User: The target is a DUF1491 domain-containing protein from Alphaproteobacteria.

Target sequence: MRVTSDFWVSAFIRRVGLEGGFATLRRRGNAEAGAIAVTVSRAADRLVALYLQAPQSAFDDGRPTDRLFVPAWPEVFVEEMRVAEKLERETRFDPDLWIVDVDDRDGRAFVDLART

Starting minibinder: SDLEEKILEFLKKHGYEAFHKLLLDLADPNLTDEELMKKFGVTKEEFEVMKEFVKLFEEFEEELRKRRQ

The predicted pose of the binder on its target:
Amino acid sequence: MRVTSDFWVSAFIRRVGLEGGFATLRRRGNAEAGAIAVTVSRAADRLVALYLQAPQSAFDDGRPTDRLFVPAWPEVFVEEMRVAEKLERETRFDPDLWIVDVDDRDGRAFVDLART
Amino acid sequence: SDLEEKILEFLKKHGYEAFHKLLLDLADPNLTDEELMKKFGVTKEEFEVMKEFVKLFEEFEEELRKRRQ
């Protein structure tokens, strides 16, 4: 089943909440096809993970049902300022970008990670 | 689609915050339909639209789980 970015983000926010996290929409992007960035903050420290949507392999029947993500850095969790600077650059170059912020005690990603 | 139009009407009337919060609260087994309609100030018709929309989220999440197996 192919879904718009708007639908995907709404579904994601709901699922995070059901799984015990807390997701909020920071920035609305292009409703149909905007790329999605997800941040994850945890309570224990001031580090933040940033997950960016990977180049998408299509579903075999032309109806992609997955969006895959990669951490922006190999460390995954980095200083907040690094994430802020990266997102400023990303939004400058991609005005259609969605940004969703997640707070989760255990720092779970909630997104599907692309294989490397 | 007709459902998409009804969701847009809901968003125009109630806003995104209420929309996202109701979608989440519909999964709470401790809240009844009557309590939710009163909490959000929604009509029975609006409430049924939201319940129908939740089914789409459930189908999407189930499809993703099947794809990952």

All structures and effects here come from computation, not from experiment.

Does E58Q make this a better or a worse binder?

Expert: A far worse binder, by prediction. E58, on binder helix 4, only grazes target R14, and with glutamine there the binder has no reliable placement. The substitution keeps the size but removes the charge, so attraction to R14 may matter more than the light contact suggests.

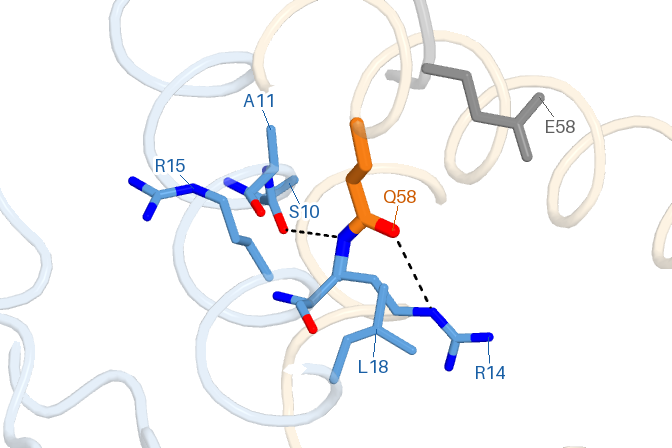
E58Q near target R14, R15 and L18, with the old side chain gray, the new one orange and target residues blue. In every panel, a dashed line is a polar contact in that particular model; the discussion ignores those that don't recur across predictions.

User: State whether L24Y/E58D is favourable or unfavourable for binding.

Expert: Strongly unfavourable, as modelled. L24 on binder helix 2 originally rests against target G17 and L18, while the mutant finds no convincing pose. Tyrosine may be too bulky there, or aspartate too short to reach target R14, but the effects cannot be separated.

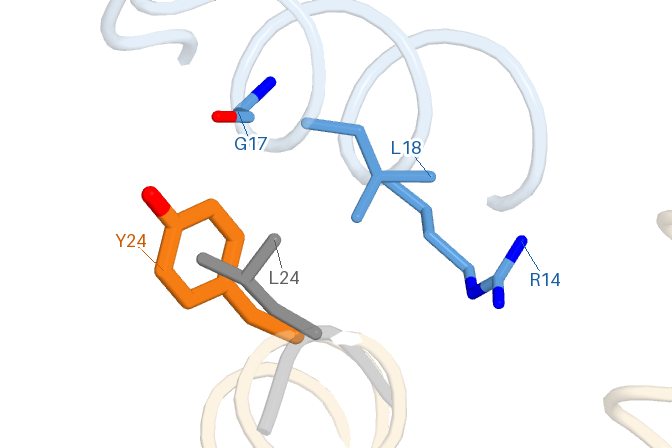
L24Y overlaid on the earlier pose, beside target R14, G17 and L18.

User: How does binding shift, if at all, with F57Y/E59Y?

Expert: Predicted binding shifts sharply downward. Binder F57 sits against F7, S10, A11 and R14 of the target helix, whereas binder E59 has no lasting contact. The mutant's placement is uncertain. An added hydroxyl in the snug site at 57 is a plausible cause, though this pair does not isolate it.

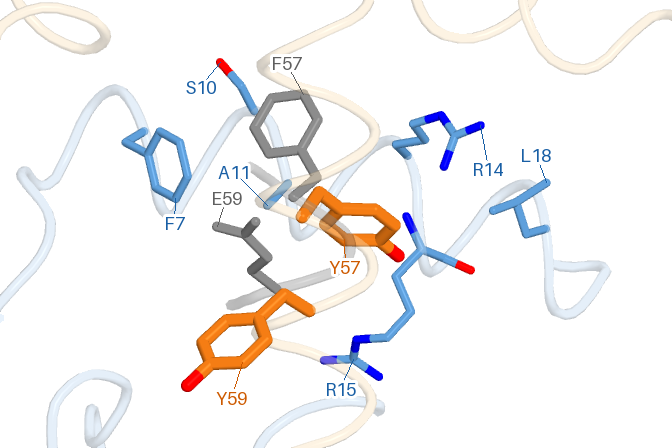
F57Y/E59Y with target F7, S10, A11 and R14.

User: Is the binder better or worse with H20S?

Expert: Far worse, the prediction says. H20 on binder helix 2 hydrogen-bonds to target S10 and lies against S10 and I13. No dependable complex emerges with serine, which is probably too small to fill that space.

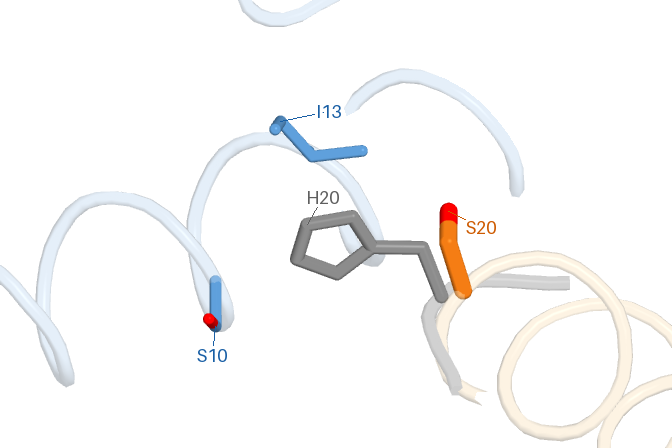
H20S overlaid on the earlier pose, with target S10 and I13.

User: Is A27D favourable or unfavourable?

Expert: Unfavourable, as computed. A27 on binder helix 2 brushes target R14 and L18, and aspartate leaves the binding mode unresolved. Despite the nearby arginine, a carboxylate may be poorly tolerated beside the nonpolar leucine.

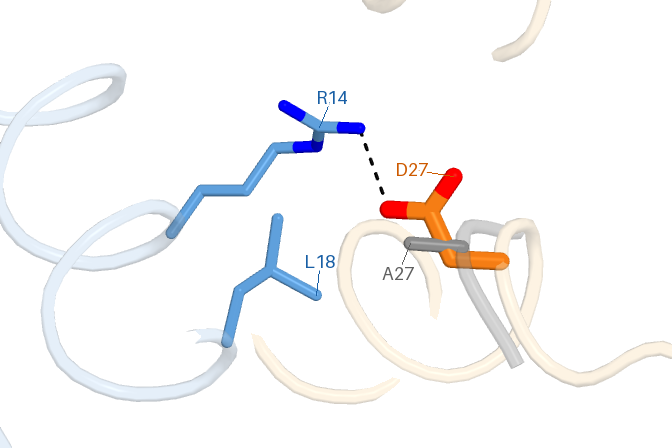
A27D beside target R14 and L18.

User: Which way, if any, does V54L move binding?

Expert: Steeply downward, in the prediction. V54 on binder helix 4 makes only glancing contact with target R14, and the mutant cannot be placed with confidence. The longer leucine might crowd that arginine or disturb the binder's own packing.

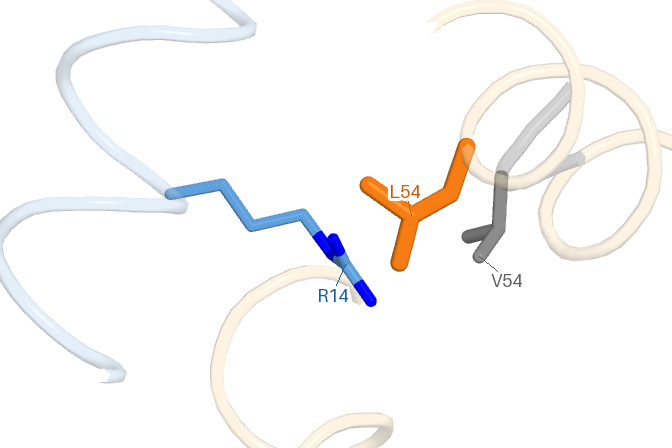
V54L overlaid on the earlier pose, near target R14.

User: Does L8E give a better or a worse binder?

Expert: A better one is predicted, and it replaces the start as the running best. Neither residue at position 8, on binder helix 1, touches the target steadily. The only new feature puts binder R68 near the similarly charged target R15, so the contacts do not explain the gain.

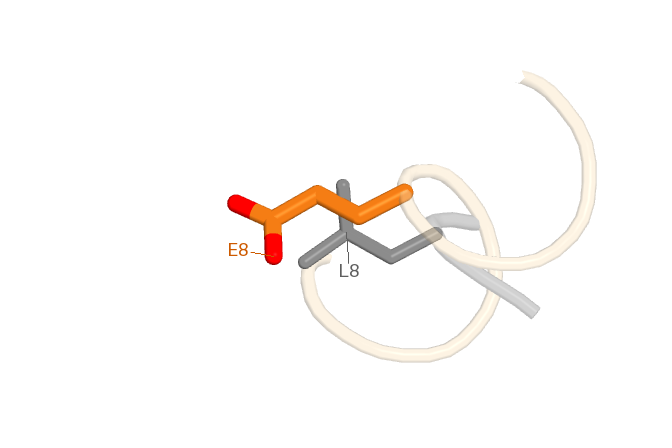
L8E, with no target residue close enough to draw.

User: State whether adding L24T is favourable or unfavourable.

Expert: Unfavourable for predicted binding. Binder L24 covers target G17 and L18, but threonine reaches only G17. Binder A27 now meets L18, apparently without making up for the larger hydrophobic side chain.

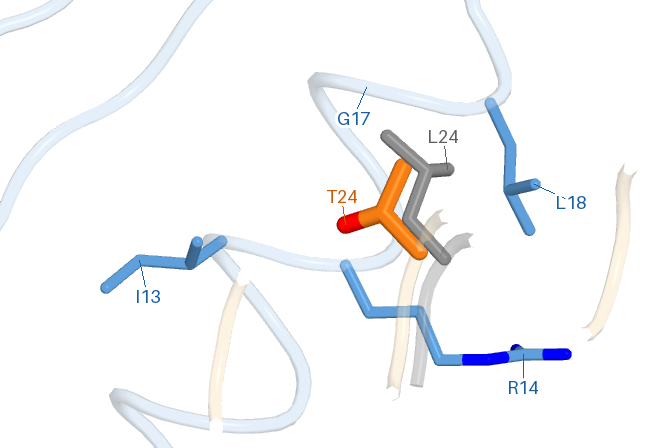
L24T with target I13, R14, G17 and L18.

User: How does binding respond to H20W?

Expert: It is expected to fall a long way. Histidine's contacts with target S10 and I13 give way to an uncertain pose. Since serine also fares badly, the site may need an intermediate size, with tryptophan too large.

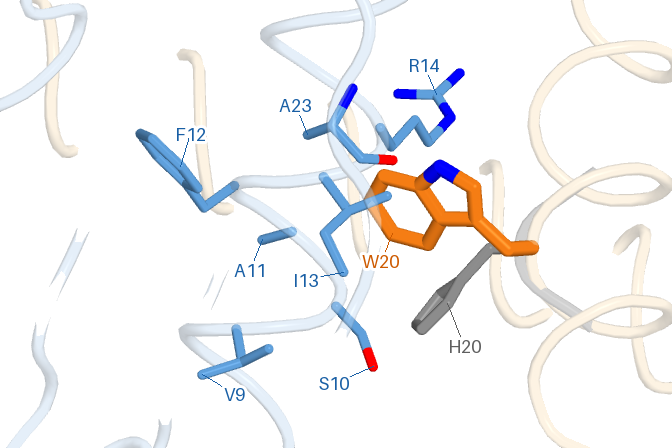
H20W overlaid on the earlier pose, among target residues including S10, I13 and R14.

User: Is V54P a better or a worse binder?

Expert: Much worse, as modelled. The light touch of binder V54 on target R14 is again replaced by an unresolved complex. Proline lacks the backbone hydrogen bond donor a helix needs, so it may distort helix 4, which carries much of the binding surface.

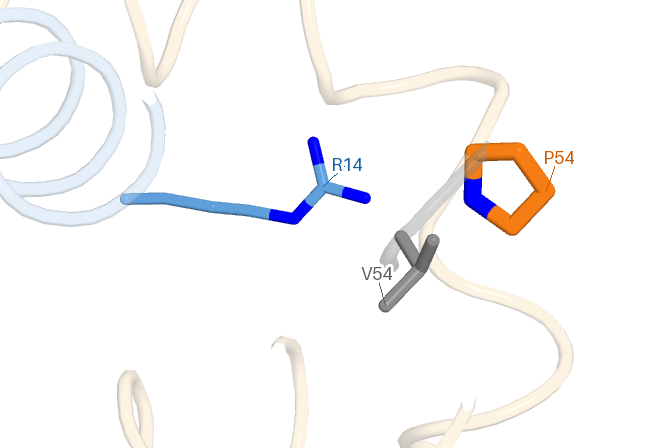
V54P overlaid on the earlier pose, near target R14.

User: Does A27W count as favourable or unfavourable?

Expert: Highly unfavourable, by prediction. Alanine just reaches target R14 and L18, and tryptophan yields no trustworthy placement. Together with A27D, this suggests that binder position 27 suits a small, uncharged residue.

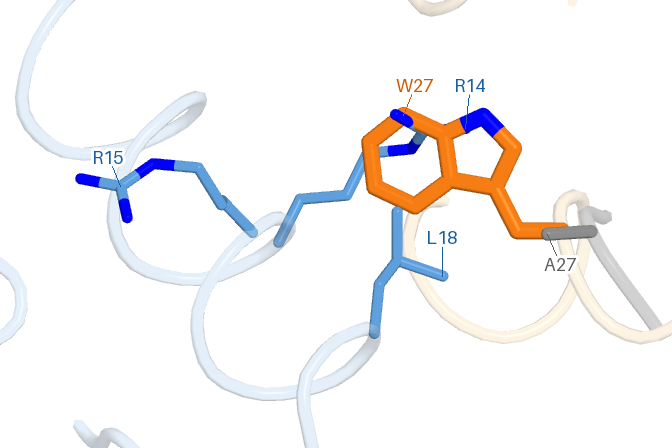
A27W overlaid on the earlier pose, with target R14, R15 and L18.

User: How does binding shift, if at all, with L11K?

Expert: Computed binding shifts far upward, making L8E/L11K the running best. L11 on binder helix 1 has no steady target partner, whereas lysine forms a salt bridge with target D6. Binder H20 also gains packing against target L25. The new charge pair probably anchors helix 1, outweighing any repulsion now that binder E8 is also close to D6.

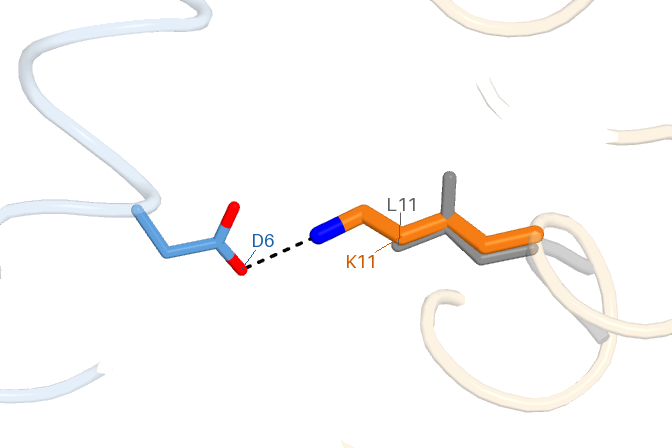
L11K beside target D6.

User: Does F57M turn that into a better or a worse binder?

Expert: A better binder, as predicted, so F57M joins the running best. Methionine keeps the packing against target F7, S10 and A11 but gives up R14. Binder F19 now meets target S10, while binder H20 loses both its hydrogen bond and its packing there. A slimmer side chain may let the helices settle together more comfortably than a rigid ring does.

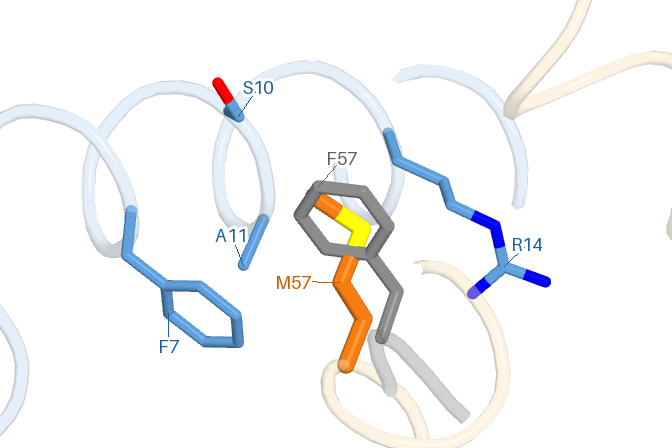
F57M with target F7, S10, A11 and R14.

User: State whether H20D/R68N is favourable or unfavourable.

Expert: Unfavourable, in the model. At binder position 20, aspartate retains target I13 but loses L25. At 68, the salt bridge to target D112 dwindles to a faint contact, although the like-charge approach to target R15 also goes. Binder Y16 loses target L25 as well, and binder E61 loses its salt bridge to R15. Either substitution could be responsible.

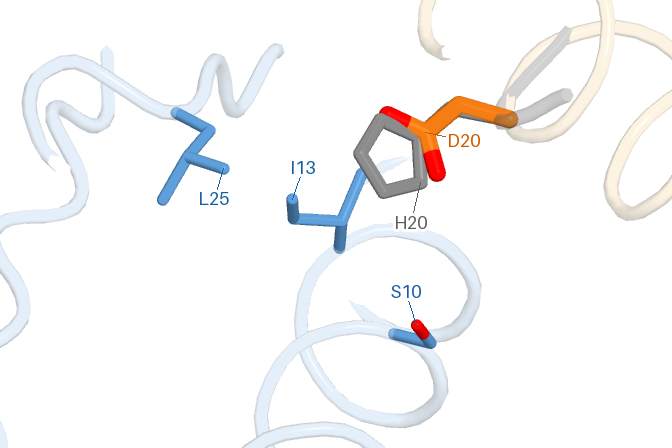
H20D with target S10, I13 and L25.

User: Does binding shift with F19Y?

Expert: It is not predicted to shift appreciably, so the running best keeps F19 on helix 2. Tyrosine preserves the packing against target S10 and adds a hydrogen bond to it. Binder H20 regains contact with S10, but binder Y16 and H20 both leave target L25, so the gains and losses may cancel.

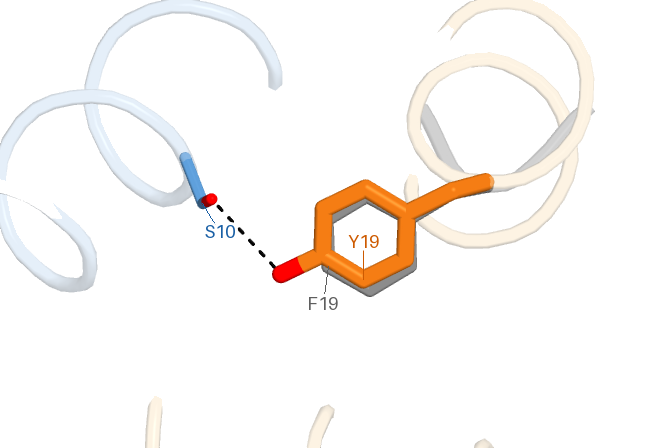
F19Y beside target S10.

User: Is the binder better or worse with M57I/E63F?

Expert: Better, by prediction, and both substitutions enter the running best. Isoleucine holds target F7 and A11 and trades S10 for R14. Binder E63 has no steady contact, while phenylalanine there skims the target loop residues M1 and T65. Also on helix 4, binder F53 picks up target S10 and binder F60 picks up M1. Broader nonpolar packing may explain the gain, but neither substitution can be credited alone.

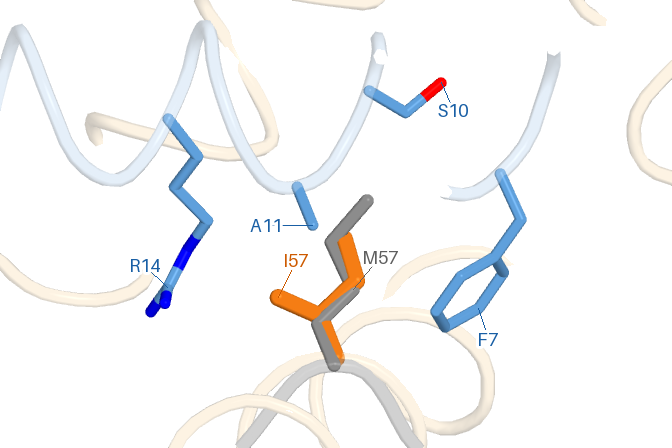
M57I with target F7, S10, A11 and R14.

User: Is E59Y favourable or unfavourable here?

Expert: Neither; it looks neutral in the prediction and is not kept. Binder E59 grazes target M1, and tyrosine lies more fully against it without evident benefit. This points to F57Y as the likelier problem in F57Y/E59Y, although the surrounding sequence differs.

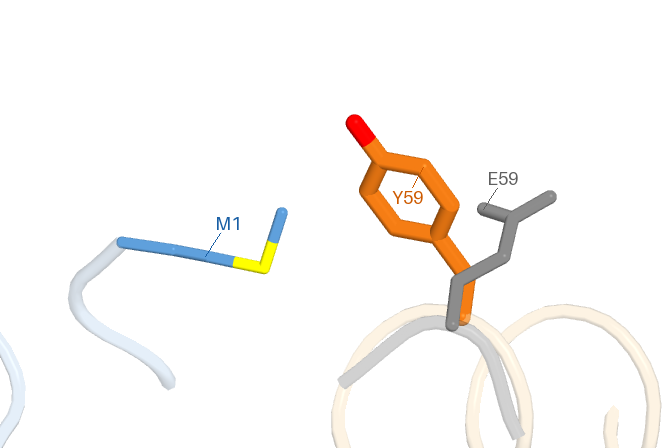
E59Y beside target M1.

User: Which design is best overall, and what does this target want from a binder?

Expert: The best carries L8E/L11K/F57I/E63F. It is predicted to bind far better than the start, with a confidently modelled interface.

Its sequence: SDLEEKIEEFKKKHGYEAFHKLLLDLADPNLTDEELMKKFGVTKEEFEVMKEFVKLIEEFEEFLRKRRQ

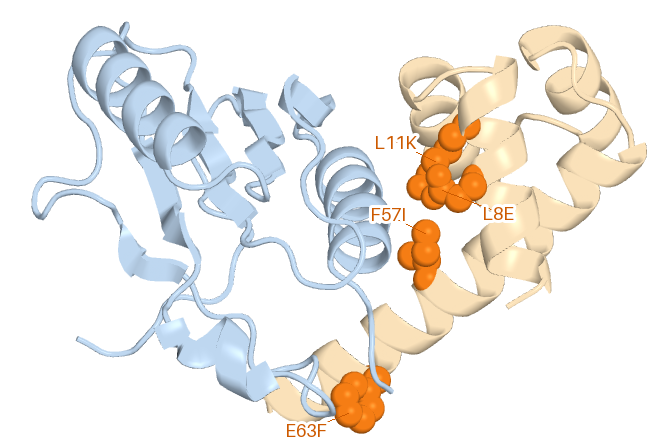
The whole final complex, with the target pale blue, the binder pale orange and side chains that differ from the start as orange spheres.

The predictions favour a hydrophobic face on binder helix 4. F53, L56, I57 and F60 gather around target F7, and F60 also reaches target M1, V3, W8 and A11. Position 57 appears to suit a nonaromatic side chain: methionine, or isoleucine as seen alongside binder F63.

On binder helix 2, the favoured design has Y16 against target L25 and R28, phenylalanine at 19 against target S10 (tyrosine is comparable), histidine at 20 against target I13 and L25, and leucine at 24 over target G17 and L18. Binder L23 adds a backbone hydrogen bond to target R14.

Complementary charges surround this core: binder E8, K11, E58, E61 and R68 pair with target R28, D6, R14, R15 and D112, respectively. Lysine at 11 gives the clearest predicted gain.

The predictions disfavour neutralising binder E58 with glutamine, replacing H20 with something much smaller or larger, shortening L24 to threonine, putting aspartate or tryptophan at 27, and exchanging V54 for leucine or proline. Binder positions beside target R14 appear sensitive even where their contact is slight.